Client: The target is a transposase from Thermoproteaceae, possibly just one domain: MESVRSVRRAVAVEVESPPPELSAVEEAYRRIVEEAAVYVAERGRLEREKREELYRRFRELYPLPAQLVQQAMNQGVEVGKSFLEARRDGRVHKPRPEVRRVSIRFAKDS

The starting design is a 73-residue minibinder: QEEDEVEQTITLRPGGVDENGKPITVVPFVLERDADSPVPLPPVDADFVREQLLEELGVPIDPETKMVFRDLQ

Modelled complex:
């Protein structure tokens, strides 16, 4: 176990009279996370062929950059797996994960 | 050679209304970089926020949009 030192900057930015597109992006992202999480919760995993199918559908449905769609799907898979683990352990009794709020994350450049 | 990686979380939250009753959205930025990186963290100012919201979310922000910046711990 080894800790990595880091430098952080955390700033909350209040944006006055924001364009409605911000809310639309957040909702689209949340829906993708939830759909992926539900799929994993019902099927156990998101296999590559299905992932490709869902990715294409999400790109057609939502006005999000490709990287954001991919990140939302990755986040949803994580949520779904955590849900299954929690349900197996008796910590959750719901039939499906519910995603009410999300933090939008983006992948590192690679 | 390590790339200069910055982990960034953008969360869009309703912030209520300002003193004039106009809606506000709060965007928390948390930037983090390896302490040994030779590249400093970028400042979080109005130009940075507009650039990030456009580049990462595809949402153009009017240059005249007012923003209030609050440092977090």
């Amino acid at each position: 176990m080894e800790s990595v030192r880091s430098v952080r900057r955390a700033v909350a930015v209040e944006v006055e009279s924001p364009p409605p597109e911000l809310s639309a992006v957040e909702e689209a992202y949340r829906r993708i996370v939830e759909e992926a999480a539900v799929y994993v919760a019902e099927r156990g995993r998101l296999e590559r062929e299905k992932r490709e199918e869902l990715y294409r559908r999400f790109r057609e449905l939502y006005p999000l950059p490709a990287q954001l769609v991919q990140q939302a799907m990755n986040q949803g898979v994580e949520v779904g797996k955590s849900f299954l683990e929690a349900r197996r352990d008796g910590r959750v009794h719901k039939p499906r994960p519910e995603v009410r709020r999300v933090s939008i994350r983006f992948a590192k450049d690679s | 050679q390590e790339e200069d990686e910055v982990e960034q979380t953008i969360t869009l939250r309703p912030g209520g209304v300002d003193e004039n009753g106009k809606p506000i959205t709060v965007v928390p930025f948390v930037l983090e970089r390896d302490a040994d990186s030779p590249v400093p963290l970028p400042p979080v100012d109005a130009d940075f926020v507009r650039e990030q919201l456009l580049e990462e979310l595809g949402v153009p922000i009017d240059p005249e949009t007012k923003m209030v910046f609050r440092d977090l711990q």

Where does it sit?

Consultant: Its strands pair with target strands spanning Ser6 to Glu16 and Ser103 to Phe106, while its helix rests against target Val13, Leu22 and Val25. Every structure and effect we discuss is a prediction, with no binding measurements behind it.

Client: We begin with isoleucine 10 to tyrosine, valine 44 to tyrosine and aspartate 71 to methionine. Binder Ile10 touches target Ile104 and Phe106, Val44 meets target Arg9 and Val11, and Asp71 is peripheral.

Consultant: The modelled interface deteriorates sharply. No reliable placement emerges. The bulky tyrosines may crowd the interface, but no single substitution can be blamed.

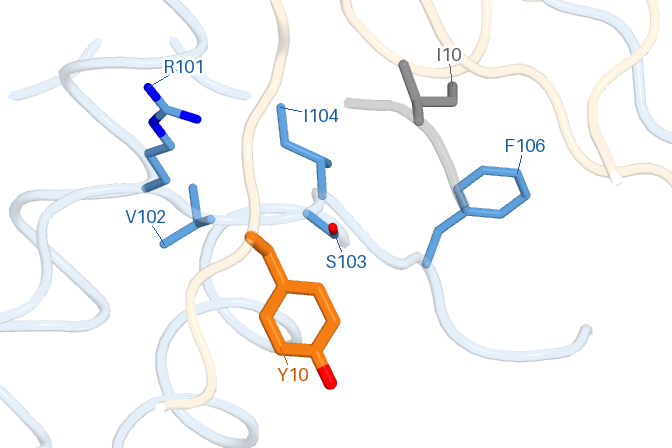
Isoleucine 10 to tyrosine near target Ile104 and Phe106, overlaid on the earlier pose (old side chain gray, new orange, target blue). The close-ups each come from a single predicted structure, whose polar contacts are dashed; the text counts only contacts that most of the models share.

Client: What about isoleucine 10 to methionine, with glycine 16 to histidine, where glycine has no lasting contact?

Consultant: This comes out ahead in the prediction and becomes the working design. The binder's first strand slides: Met10's backbone bonds to target Phe106 instead of Ile104, and binder Gln8's to target Lys108. Binder His16 hydrogen-bonds to target Arg101. The new pairing may help, though neither substitution is isolated.

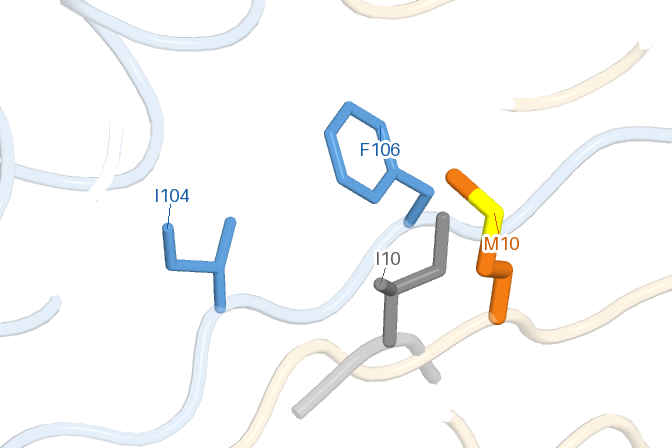
Isoleucine 10 to methionine, with target Ile104 and Phe106.

Client: And threonine 9 to leucine? The threonine rests against target Arg105.

Consultant: The predicted effect is negative. Leucine finds no stable partner, the binder shifts, and its Gln8 leaves target Lys108. Threonine's strong preference for strands may support that pairing.

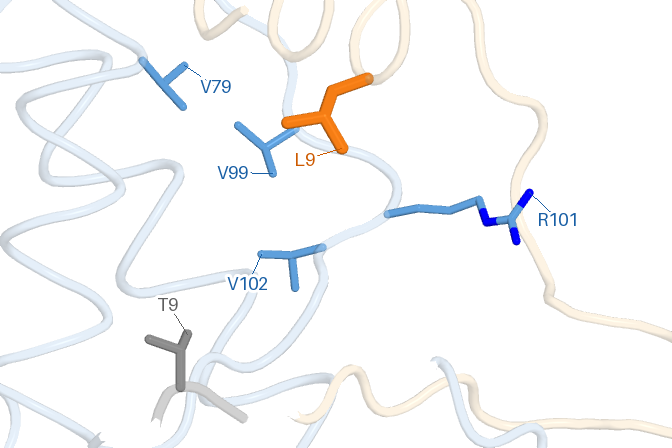
Threonine 9 to leucine near target Val99 and Arg101, with the old binder overlaid on the new pose.

Client: Next come proline 14 to leucine, glutamate 32 to aspartate and phenylalanine 69 to alanine. Binder Pro14 contacts target Glu26 and Arg101, Glu32 hydrogen-bonds to target Ser6, and Phe69 covers target Val11 and Val13.

Consultant: That falls far behind in the prediction, with no dependable pose. Removing the ring could uncover both valines, and aspartate may be too short for target Ser6; the causes are inseparable.

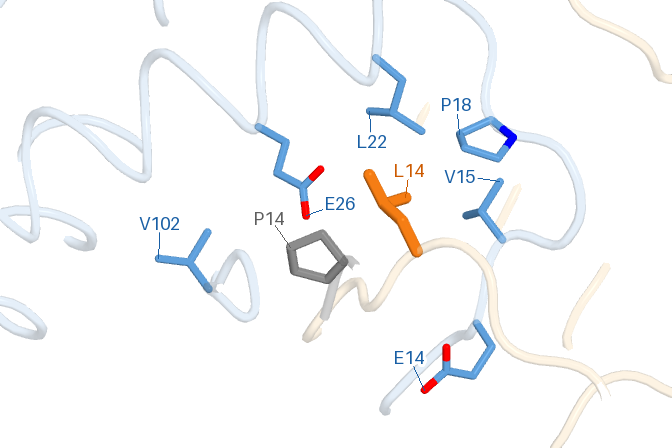
Proline 14 to leucine, with target Leu22 and Glu26.

Client: How about glutamine 8 to arginine and lysine 66 to asparagine? They lie against target Lys108 and Glu16, respectively.

Consultant: The modelled interface deteriorates. Both keep their backbone hydrogen bonds but lose their packing. Charge may contribute, since a positive group arrives near target Lys108 while another disappears near target Glu16.

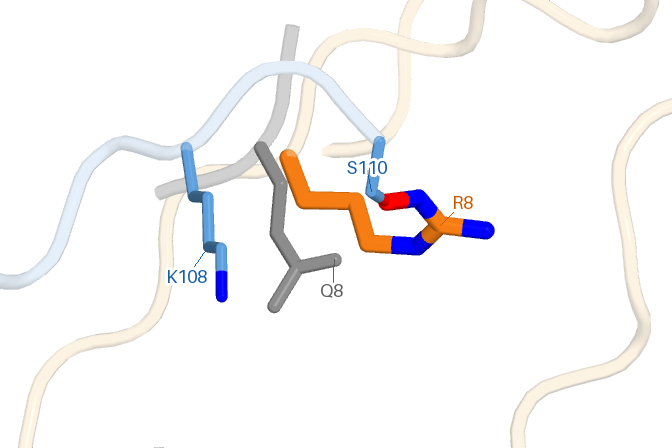
Glutamine 8 to arginine, with target Lys108 and Ser110.

Client: Now alanine 35 to glutamate. This loop alanine touches target Arg5 and Ser6, with a backbone bond to the former.

Consultant: Here the effect is predicted to be positive, so the working design takes it. Glutamate lies along target Arg5 and Val7, and binder Arg33 also reaches that valine. Its length and negative charge plausibly suit this arginine-rich stretch, although no salt bridge appears.

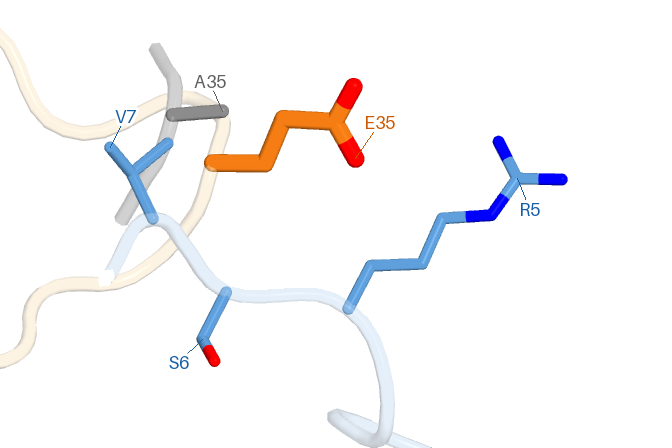
Alanine 35 to glutamate, with target Arg5, Ser6 and Val7.

Client: Consider valine 6 to glutamate, leucine 12 to methionine and glutamate 35 to serine. Binder Val6 pairs with target Ser110, Leu12 contacts target Leu22 and Ile104, and Glu35 sits as just described.

Consultant: The design comes out far behind in the prediction. Binder Ser35 hydrogen-bonds to target Arg5, but Glu6 and Met12 only graze the target as the pose moves. Lost pairing along the first strand is a likely cause.

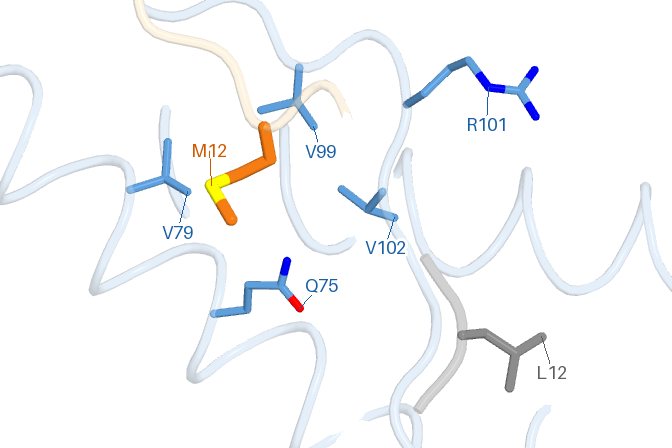
Leucine 12 to methionine near target Val99 and Arg101, with the old binder overlaid on the new pose.

Client: What of glutamate 5 to serine, glutamate 32 to leucine and isoleucine 61 to valine? The originals brush target Ser110, hydrogen-bond to target Ser6 and touch target Pro19, respectively.

Consultant: The predicted effect is strongly negative. Binder Ser5 has no lasting contact, Leu32 trades the hydrogen bond for packing against target Arg8, and Val61 scarcely reaches target Pro19. Backbone bonds to target Lys108 and Ser110 also go, so several losses probably add up.

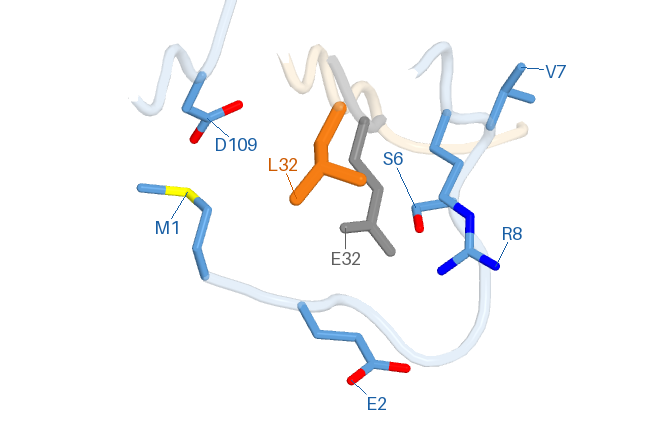
Glutamate 32 to leucine near target Ser6 and Arg8, with the old binder overlaid on the new pose.

Client: Then glycine 15 to leucine, proline 28 to threonine and lysine 66 to arginine. Binder Gly15 has no regular partner, Pro28 skims target Val11 to Val13, and Lys66 meets target Glu16.

Consultant: The modelled interface improves, and all three enter the working design. In a shifted pose, binder Thr28 hydrogen-bonds to target Ser103 and pairs with target Ile104 and Phe106, while the first strand leaves target Lys108. Binder Arg66 keeps its partner; Leu15 finds none. Threonine supplies the backbone NH that proline lacks, which may explain the new pairing.

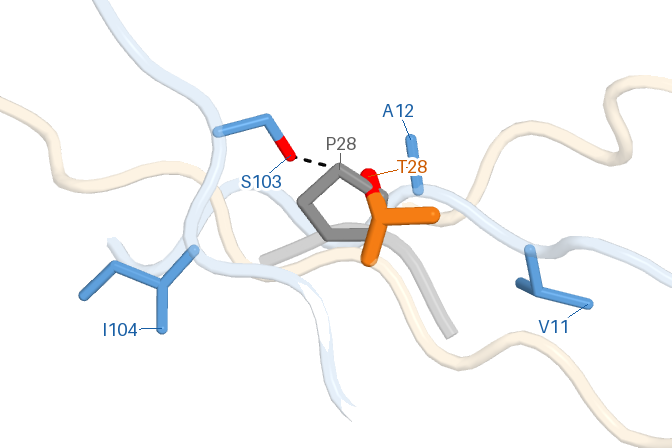
Proline 28 to threonine near target Ser103 and Ile104, with the old binder overlaid on the new pose.

Client: And glutamine 8 to tryptophan with valine 30 to isoleucine? Binder Gln8 now just grazes target Glu98; Val30 touches target Arg8 and Arg105 and pairs with target Phe106 and Lys108.

Consultant: This round comes out behind in the prediction. The pose shifts and binder Trp8 engages target Lys108, but Ile30 retains only target Arg8. The second strand's lost pairing may outweigh the first strand's gain.

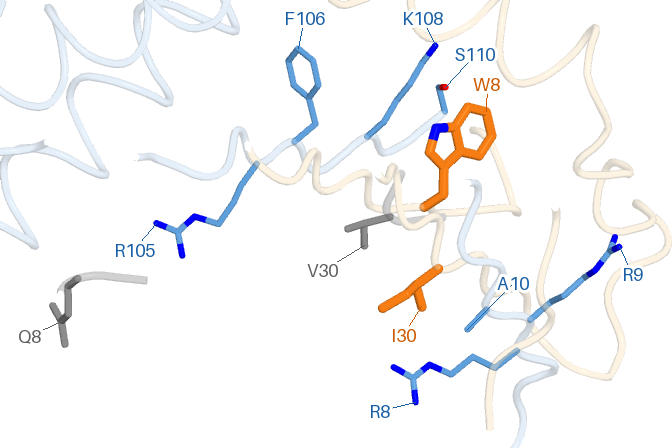
Valine 30 to isoleucine and glutamine 8 to tryptophan, with target Arg8, Phe106 and Lys108.

Client: Take proline 23 to alanine and glutamate 56 to alanine. Binder Pro23 has a backbone bond to target Ser17; Glu56 touches target Phe106 and forms a salt bridge with target Lys108.

Consultant: The prediction is essentially level, and the working design stays. Despite a shift, the alanines preserve the backbone bond and the contact with target Phe106. The salt bridge seems dispensable here, perhaps offset by renewed first-strand pairing.

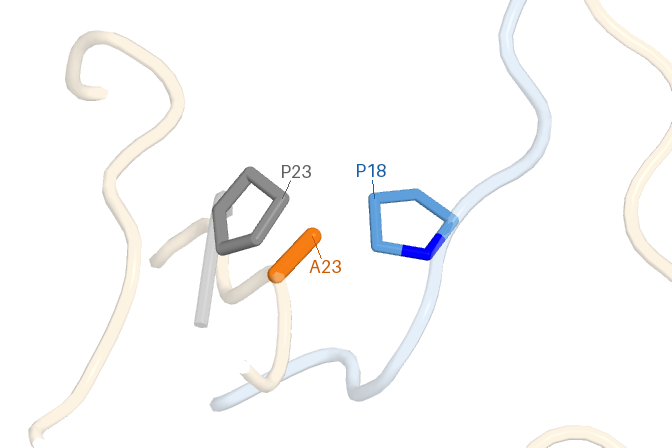
Proline 23 to alanine, with target Pro18.

Client: What about leucine 53 to alanine and aspartate 71 to asparagine? The leucine contacts target Leu22 and Phe106; the aspartate forms a salt bridge with target Arg9.

Consultant: The modelled interface deteriorates. The pose changes, alanine loses contact, and asparagine only skirts target Ala10 and Val11. Reduced hydrophobic burial, the missing charge, or both could be responsible.

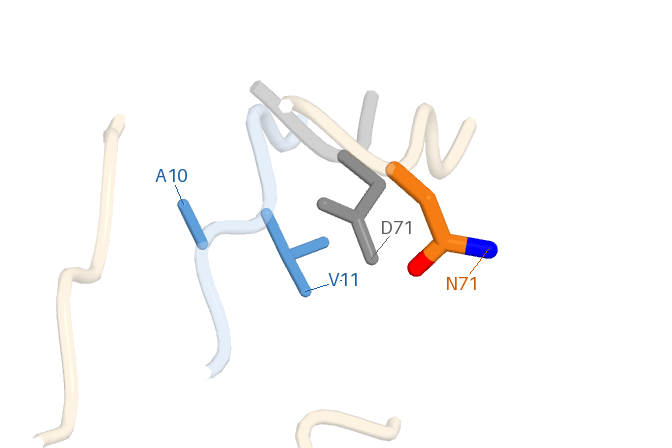
Aspartate 71 to asparagine near target Ala10 and Val11, with the old binder overlaid on the new pose.

Client: Next are glutamine 8 to valine, proline 23 to isoleucine and glutamate 32 to arginine. Binder Gln8 and Pro23 sit as before; Glu32 bonds to target Ser6, Lys108 and Ser110.

Consultant: Their predicted effect is negative. In the altered pose, binder Val8 brushes target Phe106 and Ile23 adds contact with target Pro18. Binder Arg32 loses those bonds and sits beside target Arg8, where repulsion is a plausible cost.

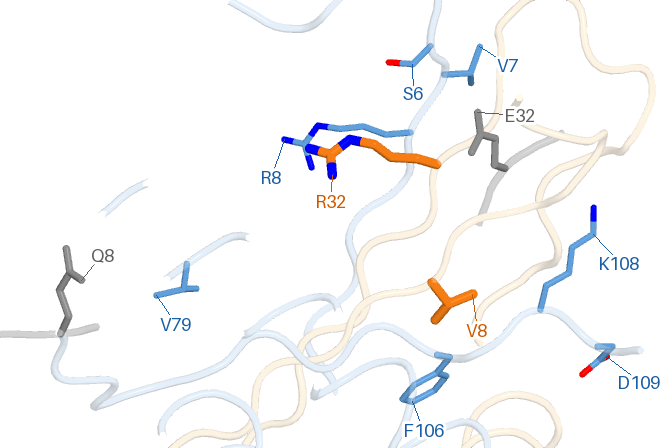
Glutamate 32 to arginine and glutamine 8 to valine, with target Ser6, Arg8 and Phe106.

Client: How about glutamate 7 to histidine, glutamine 8 to tryptophan and proline 14 to phenylalanine? Binder Glu7 and Gln8 skim target Glu98, and Pro14 touches target Arg100.

Consultant: They come out ahead in the prediction and join the working design. The pose shifts, with binder His7 and Trp8 both bonding to target Lys108's backbone. His7 contacts target Asp109, Trp8 covers target Lys108 and Ser110, and Phe14 settles against target Leu22 and Glu26. Removing a negative charge near target Asp109 and adding broad rings may both help. Tryptophan also appeared in a round that fell behind, so its companions evidently matter.

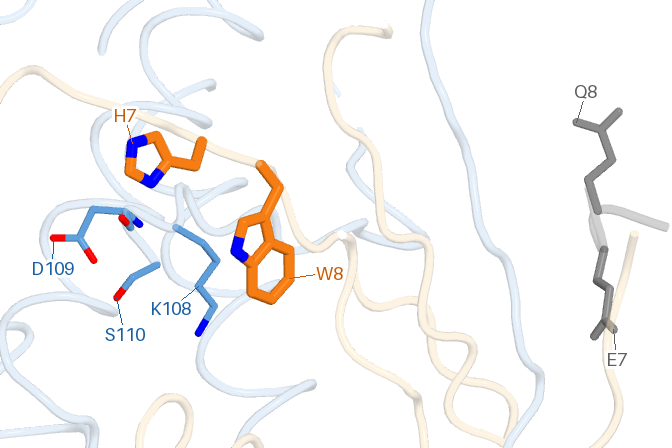
Glutamine 8 to tryptophan and glutamate 7 to histidine near target Lys108 and Asp109, with the old binder overlaid on the new pose.

Client: Now tryptophan 8 to asparagine, threonine 25 to isoleucine and valine 26 to leucine. Besides Trp8's contacts, binder Thr25 meets target Val15, Pro18 and Leu22, while Val26 is marginal.

Consultant: The modelled interface deteriorates greatly. Binder Ile25 and Leu26 preserve their predecessors' contacts, but Asn8 keeps only its backbone bond, and His7 loses its own. The missing ring is a suspect, though the contacts hardly explain so large a drop.

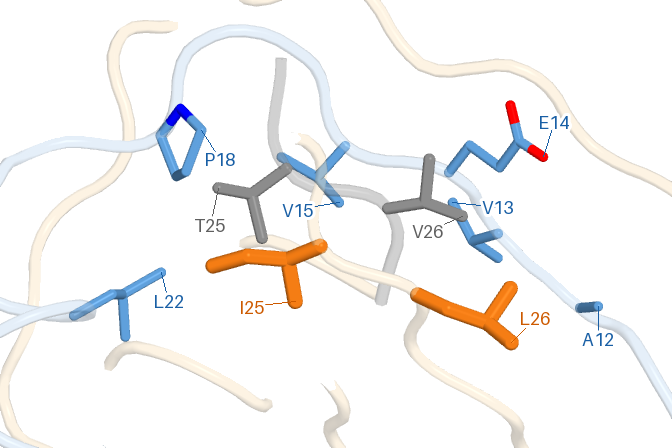
Threonine 25 to isoleucine and valine 26 to leucine, with target Val13, Val15, Pro18 and Leu22.

Client: And tryptophan 8 to serine with methionine 10 to isoleucine? Both originals lie against target Lys108, and the methionine also against target Phe106.

Consultant: The predicted effect is negative. The binder shifts, its Ser8 merely grazing target Glu98 and its Ile10 losing contact. Shorter side chains may hold this strand less well.

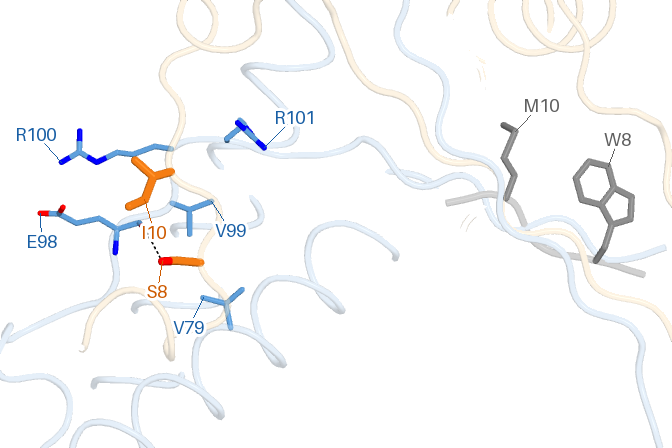
Tryptophan 8 to serine and methionine 10 to isoleucine near target Glu98 and Arg100, with the old binder overlaid on the new pose.

Client: Which design is best overall?

Consultant: The one carrying His7, Trp8, Met10, Phe14, Leu15, His16, Thr28, Glu35 and Arg66. It has a confidently modelled interface and comes out far ahead of the start in the prediction: QEEDEVHWTMTLRFLHVDENGKPITVVTFVLERDEDSPVPLPPVDADFVREQLLEELGVPIDPETRMVFRDLQ

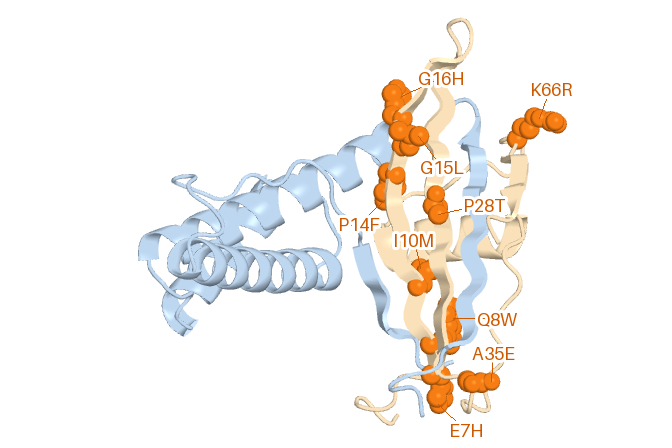
The final complex, with the target pale blue, the binder pale orange and substituted side chains as orange spheres.

Client: So what does this target want?

Consultant: The predictions favor backbone pairing along target Arg5 to Ser17 and Ile104 to Lys108. Large side chains, binder Trp8 and Met10, suit target Phe106 and Lys108. Hydrophobic ones cover the rest: binder Phe29 and Phe69 at target Val13, and Phe14 and Leu53 at target Leu22. The predictions also favor glutamate at binder positions 32 and 35, near target Ser6 and Arg5, and a positive residue at binder 66, facing target Glu16. Only Glu35's benefit is isolated, so the other preferences are inferred.

They argue against leucine at binder position 9 and, more tentatively, against positive charge beside target Arg8 or Lys108, shrinking the large side chains, or loosening the strand pairing without replacing it.